# Reading mutations in a minibinder against a CBS domain protein

The target, a CBS domain-containing protein from Acetobacteraceae: MSITAADIMTSPVVAVSPQTSMAEIAALLASKHISAVPVCQADSTLAGLVSEGDILKPFRESARARRDWWLGVFAEGEQLPHDFLEYIRQDTRTAADVMVRHVISVEPGTALPDIAELMVKHGVKRVPVLQDGKVVGIVSRGDVVAAISKAPGMLV

The starting minibinder, 76 residues long: STEREKVLAFINFVEKVIKDDEIDAQEVLNFAIDEKAAGNDAIHRKVMAIYNSIRREIDSDKKLLRELKKRYRALQ

The two are predicted to dock like this:
């Protein structure tokens, strides 16, 4: 039996609209303890992907000397620092303004080795799982490592 | 893909994860050193905890990589 995207993905999926503000996205990522959200059209089709890195990019550019400190705090799952929240609240950009539009994705039946190869080939850390054009889950590099380490025989 | 090809795909993937994490760990360590030199001991300790967490993940992934390579050598 092959391990597939459906077996390892994070589901149900929290998604946002193209019009969702950066502040709303940042709050959502923090409150749900997730690192990325798909951006979906009204009909649930995928429009793009916003990651925590996309949100932090402008903050890092304006406060470069503190970049690693902010990244470290965020990666430990602590609540976002207050001064970052005040900064992001001033940001008028939306998901549509910052999202990655050419999103590498997989299907629920995509086998684990194929997911791994795709992530290396495209240099991506997360892939949405699409079924009939709609997002049904997300697979992270951590999900893949965990699946590899736990698979019966590790090799099937 | 053959079983050997599947294992190779996993090896390549885990190697990429380790390589990326080693780069991240070095950046975090450099930041921690700078904060200690600036007298920010509380921030230094927090950043060092993050560094140590990344090191532990790297060590775990290296163990997985060793097992994958052992399996790869055993396949024809």
């Amino acid at each position: 039996m092959s391990i597939t995207a459906a077996d390892i993905m994070t589901s149900p999926v929290v998604a946002v609209s193209p019009q969702t503000s950066m502040a709303e996205i940042a709050a959502l990522l923090a409150s749900k303890h997730i690192s990325a959200v798909p951006v979906c059209q009204a009909d649930s089709t995928l429009a793009g992907l916003v990651s925590e890195g996309d949100i932090l990019k402008p903050f890092r550019e304006s406060a470069r000397a503190r970049r690693d400190w902010w990244l470290g705090v965020f990666a430990e799952g602590e609540q976002l620092p207050h001064d970052f929240l005040e900064y992001i609240r001033q940001d008028t950009r939306t998901a549509a303004d910052v999202m990655v539009r050419h999103v590498i994705s997989v299907e629920p039946g995509t086998a684990l080795p194929d997911i791994a190869e795709l992530m290396v080939k495209h240099g991506v850390k997360r892939v949405p799982v699409l079924q009939d054009g709609k997002v049904v889950g997300i697979v992270s590099r951590g999900d893949v490592v965990a699946a590899i380490s736990k698979a019966p025989g590790m090799l099937v | 893909s053959t079983e050997r090809e599947k294992v190779l795909a996993f090896i390549n993937f885990v190697e990429k994860v380790i390589k990326d994490d080693e780069i991240d760990a070095q950046e975090v360590l450099n930041f921690a050193i700078d904060e200690k030199a600036a007298g920010n001991d509380a921030i230094h300790r927090k950043v060092m905890a993050i560094y140590n967490s990344i090191r532990r993940e790297i060590d775990s992934d290296k163990k997985l990589l060793r097992e994958l390579k052992k399996r790869y050598r055993a396949l024809q």

At the start, binder helix 1 sets F10 and F13 on a largely nonpolar target surface that includes L112, A116, M119 and V144, while binder D20 pairs with target R141. From helix 2, binder L64 and L68 meet target I148.

Every structure here, and every effect on binding, is a computational prediction rather than a measurement. Each mutant is built on the best design so far and compared with it.

## F13I and F31W

Is F13I with F31W expected to enhance or reduce affinity?

Result: Expected to reduce it greatly. Binder F13 originally rests on target A116, M119, V120, R141 and V144, while binder F31 grazes target R66. With one side chain shrunk and the other enlarged, the mutant has no reliable pose, so contacts cannot assign blame. We keep the starting design.

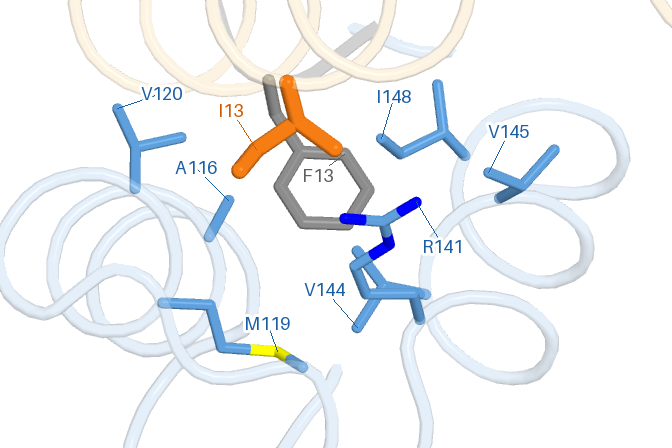
F13I overlaid on the earlier pose, with the old side chain gray, the new one orange and target residues, including M119 and V144, blue. Dashes in these pictures mark polar contacts in a single prediction; only those that persist from model to model count as bonds in the text.

## E35D and I43V

Should we expect E35D with I43V to boost binding?

Result: No, expect a steep decline. Each mutation removes one carbon, on binder helices 1 and 2 respectively. Neither original residue touches the target consistently, and the mutant cannot be placed with confidence, so the contacts leave this loss unexplained. Neither mutation stays.

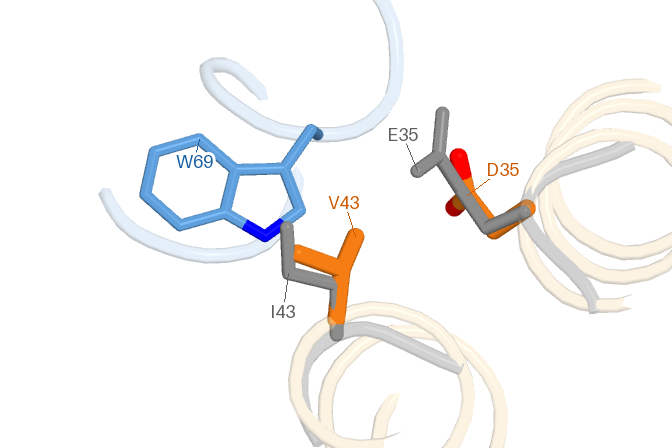
I43V and E35D overlaid on the earlier pose, with target W69.

## F13I and F31L

Does F13I with F31L reduce the binder's affinity?

Result: Yes, predicted affinity falls sharply. The binder again gives up its ring against target M119 and V144, and no dependable pose emerges. F13I is common to this loss and the first, which makes it a suspect in this background, but position 31 changes both times. The starting design stands.

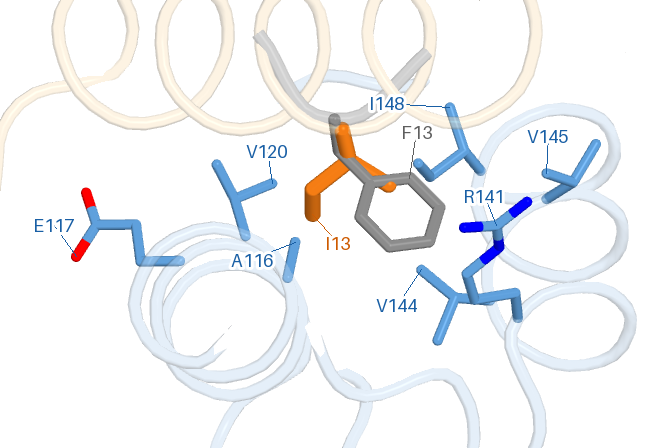
F13I overlaid on the earlier pose, near target A116, V120 and V144.

## V47L and E67R

Is V47L with E67R expected to enhance or reduce affinity?

Result: Expected to enhance it greatly. Neither of these helix 2 positions has a steady contact beforehand. Now binder L47 lies against target R67 and L71, while the binder's own R67 just brushes target S149.

On helix 1, binder D24 and E27 gain target W70, and binder F31 gains target A63. Leucine's extra reach may help seat this second patch, though the mutations are not tested separately. Both are carried forward.

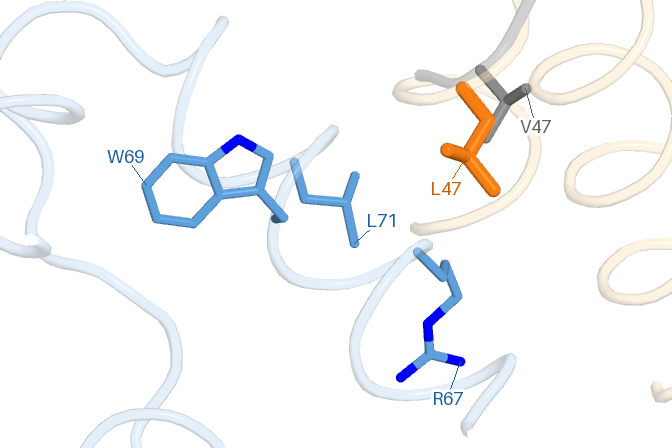
V47L with target R67, W69 and L71.

## F10Q and R71K

Should we expect F10Q with R71K to boost binding?

Result: No, expect a large decline. Binder F10 covers target L112, P113 and I148. Glutamine keeps only I148 of these and hydrogen-bonds to the target G153 backbone, probably poor compensation for lost nonpolar packing. Binder K71 meets target P152, where arginine skims G153 and M154, and binder A9 loses target E117. We drop both.

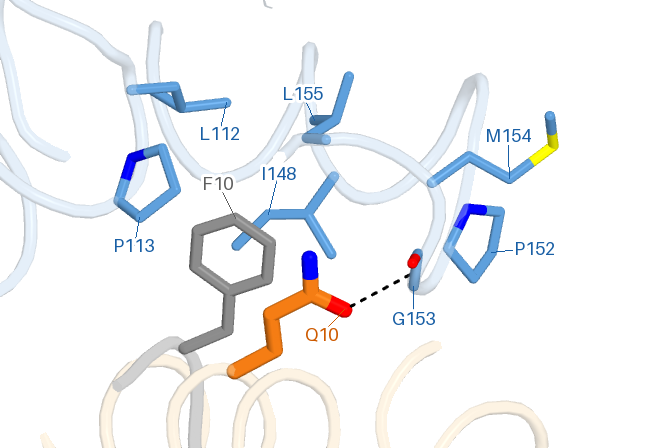
F10Q with target L112, P113, I148 and G153.

## K6D and K46Q

Does K6D with K46Q reduce the binder's affinity?

Result: No, predicted affinity increases. Binder position 6 touches target P113 either way. Binder Q46 settles against target L71 and A75, whereas lysine hardly reaches L71, and binder R71 gains packing on target M154. Neutral glutamine may suit that nonpolar surface better, but the charge reversal at position 6 could also contribute. Both join the best design so far.

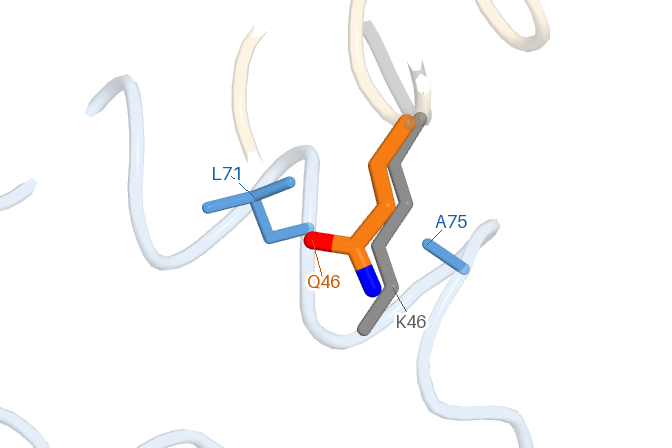
K46Q with target L71 and A75.

## F13Q and R67D

Is F13Q with R67D expected to enhance or reduce affinity?

Result: Expected to reduce it severely. Beforehand, binder F13 covers the patch around target M119, and binder R67 lies against target M154 and hydrogen-bonds to its backbone. The mutant has no trustworthy pose. A polar amide plausibly suits the greasy patch badly, and aspartate lacks arginine's reach, so either could matter. Neither is kept.

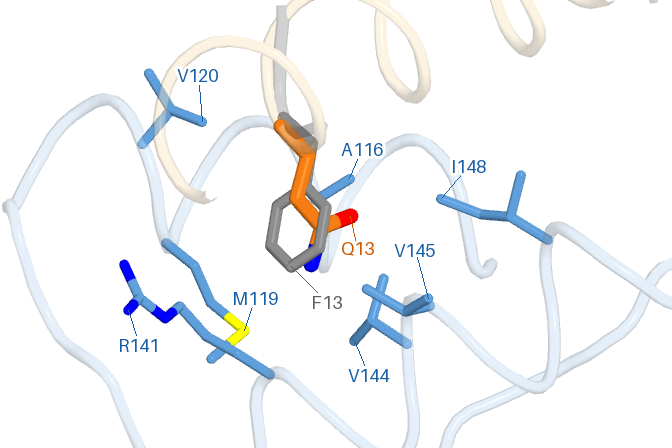
F13Q overlaid on the earlier pose, near target M119, V120 and V144.

## A9L and I50L

Should we expect A9L with I50L to boost binding?

Result: No, expect little change. Binder L9 keeps target E117 and adds P113, while binder L50 keeps target W70 and F74 but leaves L71. Elsewhere, binder R71 gains target G153 and binder L47 loses target R67. Gains and losses may cancel, and the best design so far stands.

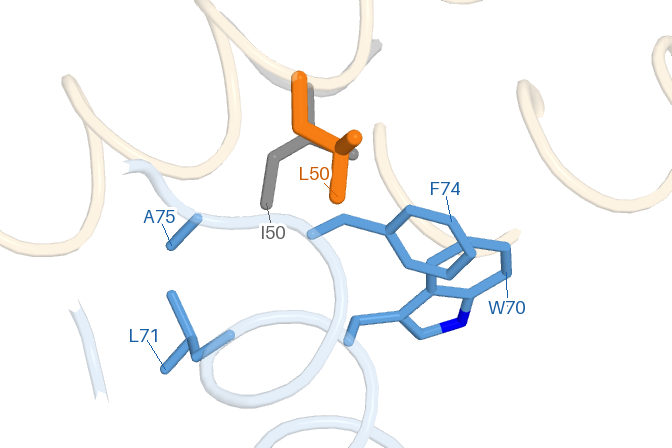
I50L with target W70, L71 and F74.

## F31E and Q46M

Does F31E with Q46M reduce the binder's affinity?

Result: Yes, modelled affinity decreases. Binder F31 spreads across target A63, R66, R67 and W70, whereas glutamate only skims A63 and R67. Binder D24, E27 and I54 also lose contacts with target W70. Because binder M46 retains target L71 and A75, the missing ring is the likelier cause, even with arginines nearby to attract an acid. We discard the pair.

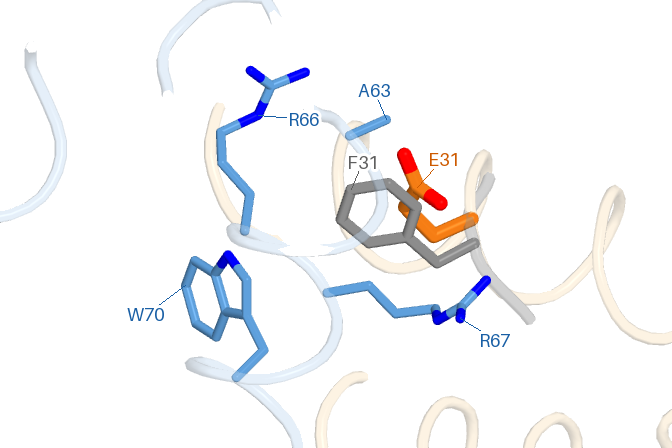
F31E with target A63, R66, R67 and W70.

## D24I and L47M

Is D24I with L47M expected to enhance or reduce affinity?

Result: Expected to reduce it greatly. Binder position 24 trades target W70 for a faint touch on K125, and binder M47 holds target L71 but loses R67. Binder E27, I50 and I54 lose their contacts with target W70 too, suggesting that this whole patch loosens. Neither mutation stays.

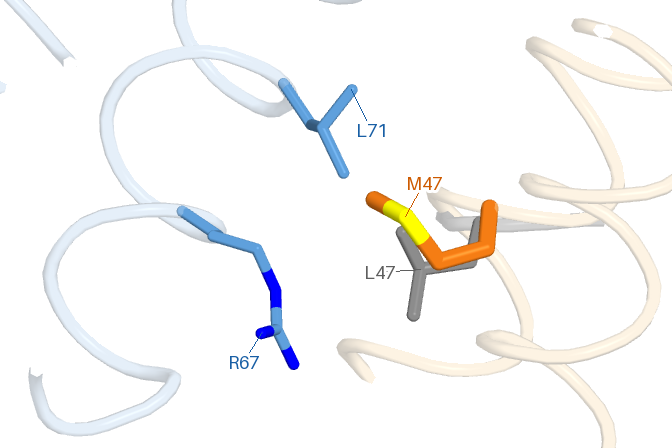
L47M with target R67 and L71.

## D24E and E35D

Should we expect D24E with E35D to boost binding?

Result: No, expect about the same. Binder E24 keeps target W70 and adds a salt bridge to K125, while binder D35 preserves the bridge to target R67. Binder I43 replaces L47 against that arginine. The two acids seem tolerant of these length changes here, but the added bridge brings no evident net gain. We adopt neither.

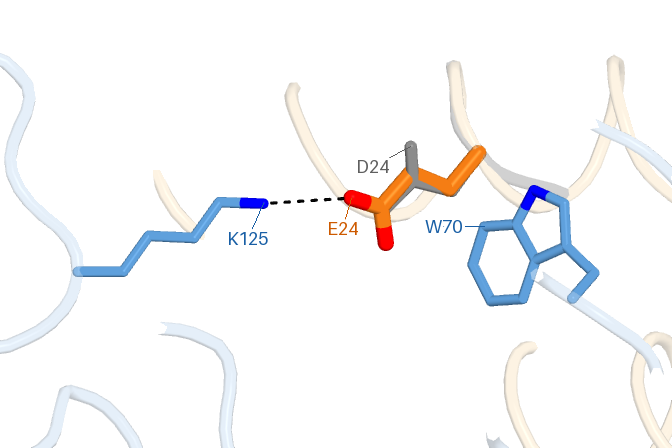
D24E with target W70 and K125.

## E27D and F31M

Does E27D with F31M reduce the binder's affinity?

Result: No, predicted affinity holds steady. Binder D27 keeps the salt bridge to target R66 but loses the hydrogen bond to W70. Binder M31 retains target R66, R67 and W70, giving up A63. A flexible nonpolar chain can apparently do much of the ring's job. The best design so far is unchanged.

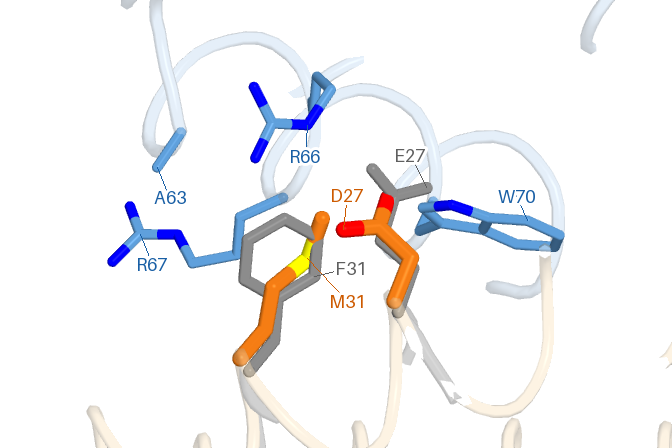
F31M and E27D with target A63, R66, R67 and W70.

## F10W and S53N

Is F10W with S53N expected to enhance or reduce affinity?

Result: Expected to reduce it. Binder W10 keeps target L112, P113 and I148 and adds A151, while binder N53 loses serine's glancing contact with target F74. The contacts offer no clear explanation, although the larger ring may fit less comfortably. We keep neither.

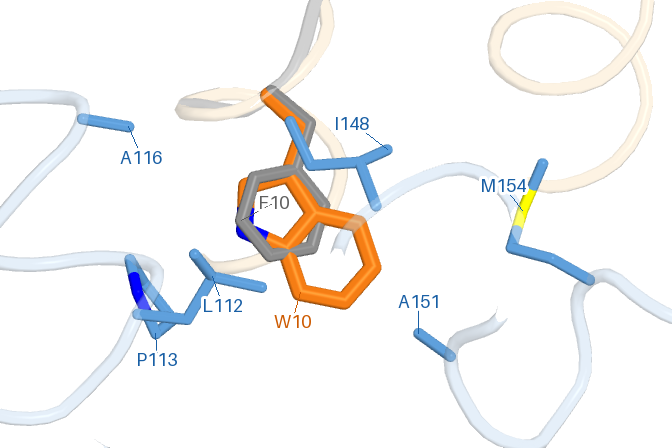
F10W with target L112, P113, I148 and A151.

## D20Q and R71I

Should we expect D20Q with R71I to boost binding?

Result: No, expect a decline. Binder Q20 lacks aspartate's salt bridge to target R141 and only grazes H33. Binder position 71 moves from target M154 to V73, F74 and L80. These new partners reflect a different pose, perhaps because the original residues help orient the binder. Both mutations are dropped.

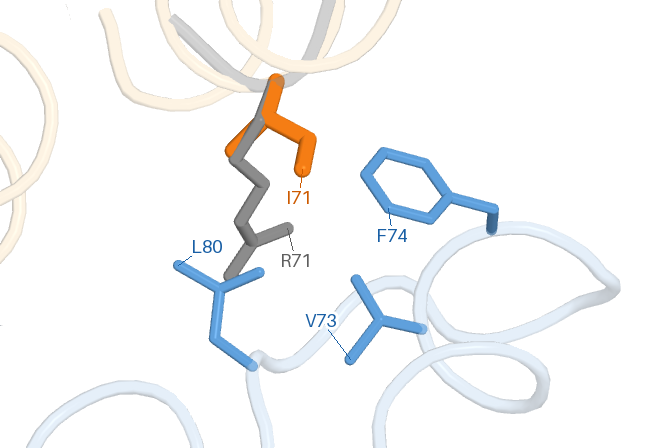
R71I with target V73, F74 and L80, the old binder overlaid on the new pose.

## D20E and L64S

Does D20E with L64S reduce the binder's affinity?

Result: Yes, computed affinity drops steeply. Binder E20 loses target R141 despite keeping its charge, and small, polar S64 loses leucine's hold on target I148 and S149. The pose shifts, and binder L47, I50 and L68 also shed contacts. Acid length, nonpolar bulk or both may matter. Neither mutation is retained.

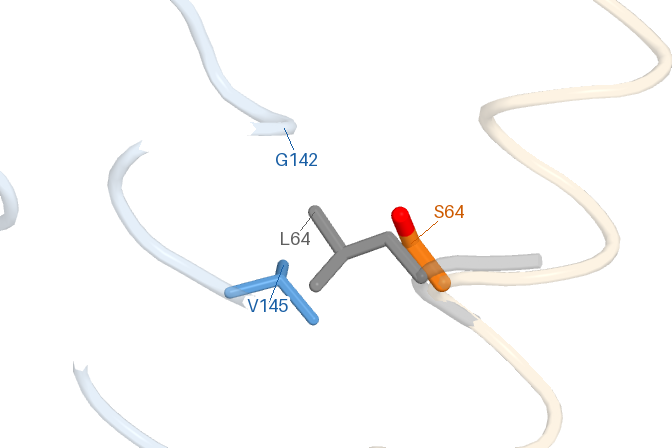
L64S with target G142 and V145, the old binder overlaid on the new pose.

## F13I and R67K

Is F13I with R67K expected to enhance or reduce affinity?

Result: Expected to do neither. Binder I13 keeps the ring's partners except target V145, binder K67 only brushes target M154, and binder D20 loses its packing on target R141.

Recall that F13I accompanies large predicted losses in the starting design. The broader interface may now cushion it, though the partner mutations differ too. The best design so far stands.

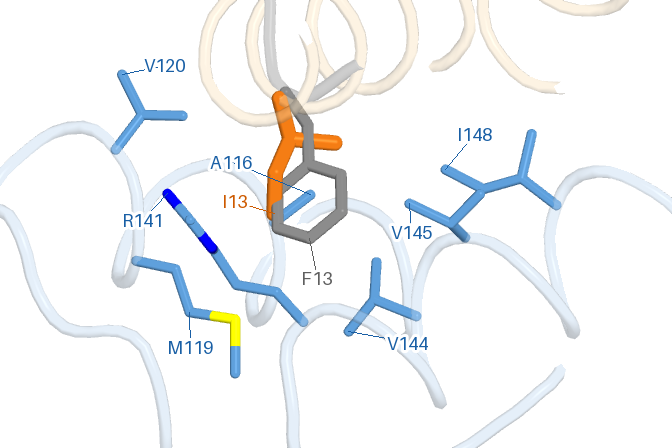
F13I with target A116, M119, V120 and V144.

## F13W and F31Q

Should we expect F13W with F31Q to boost binding?

Result: No, expect a severe decline. The binder loses phenylalanine both at the target M119 patch and beside target W70, and no convincing pose remains. Tryptophan may crowd the former and glutamine may be too polar for the latter, but we cannot separate the effects. Both are set aside.

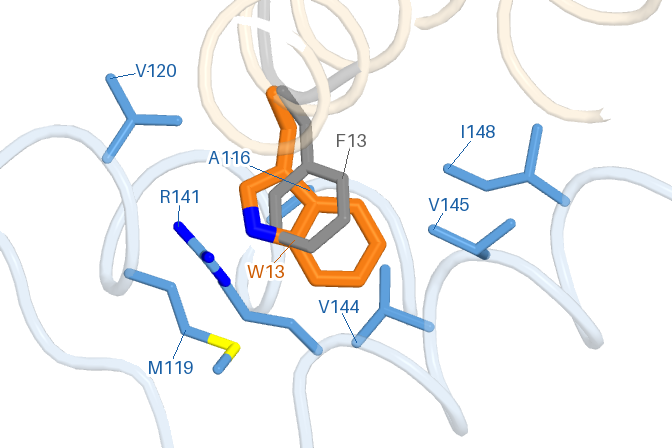
F13W overlaid on the earlier pose, near target M119, V120 and V144.

## What this target wants from a binder

The best design overall carries K6D, K46Q, V47L and E67R. It has a confidently modelled interface and is predicted to bind far better than the start.

Its sequence: STEREDVLAFINFVEKVIKDDEIDAQEVLNFAIDEKAAGNDAIHRQLMAIYNSIRREIDSDKKLLRRLKKRYRALQ

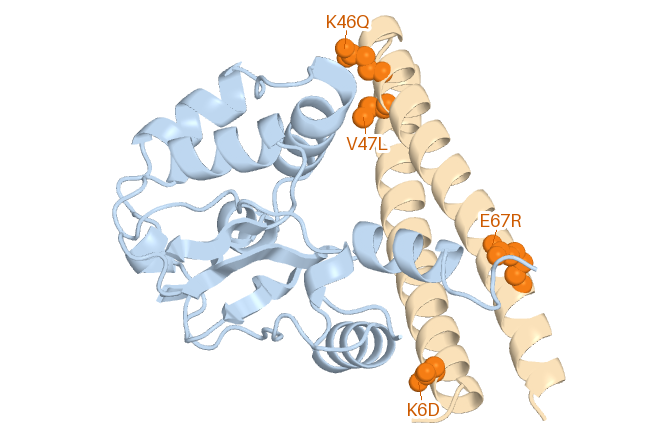
The final complex, with the target pale blue, the binder pale orange and side chains that differ from the start as orange spheres.

The predictions favor covering two target patches at once. On the first, around target L112, M119 and I148, they favor nonpolar binder residues: phenylalanine at 10 and 13, and leucine at 64 and 68. Isoleucine at 13 passes only in the improved background. At the edges, binder D20 pairs with target R141, and binder R67 and R71 lie against target M154.

On the second, around target W70 and L71, they favor binder L47, neutral Q46, isoleucine or leucine at 50, and phenylalanine or methionine at 31. Binder V28 and I54 add packing, and acids of either length appear acceptable at binder positions 24, 27 and 35.

The predictions disfavor mutants with polar residues at binder positions 10, 13, 31 or 64, tryptophan in place of the interface phenylalanines, or replacements for D20, as well as those that broadly loosen the hold on target W70. Because the mutations come in pairs, each preference at a single position remains an inference.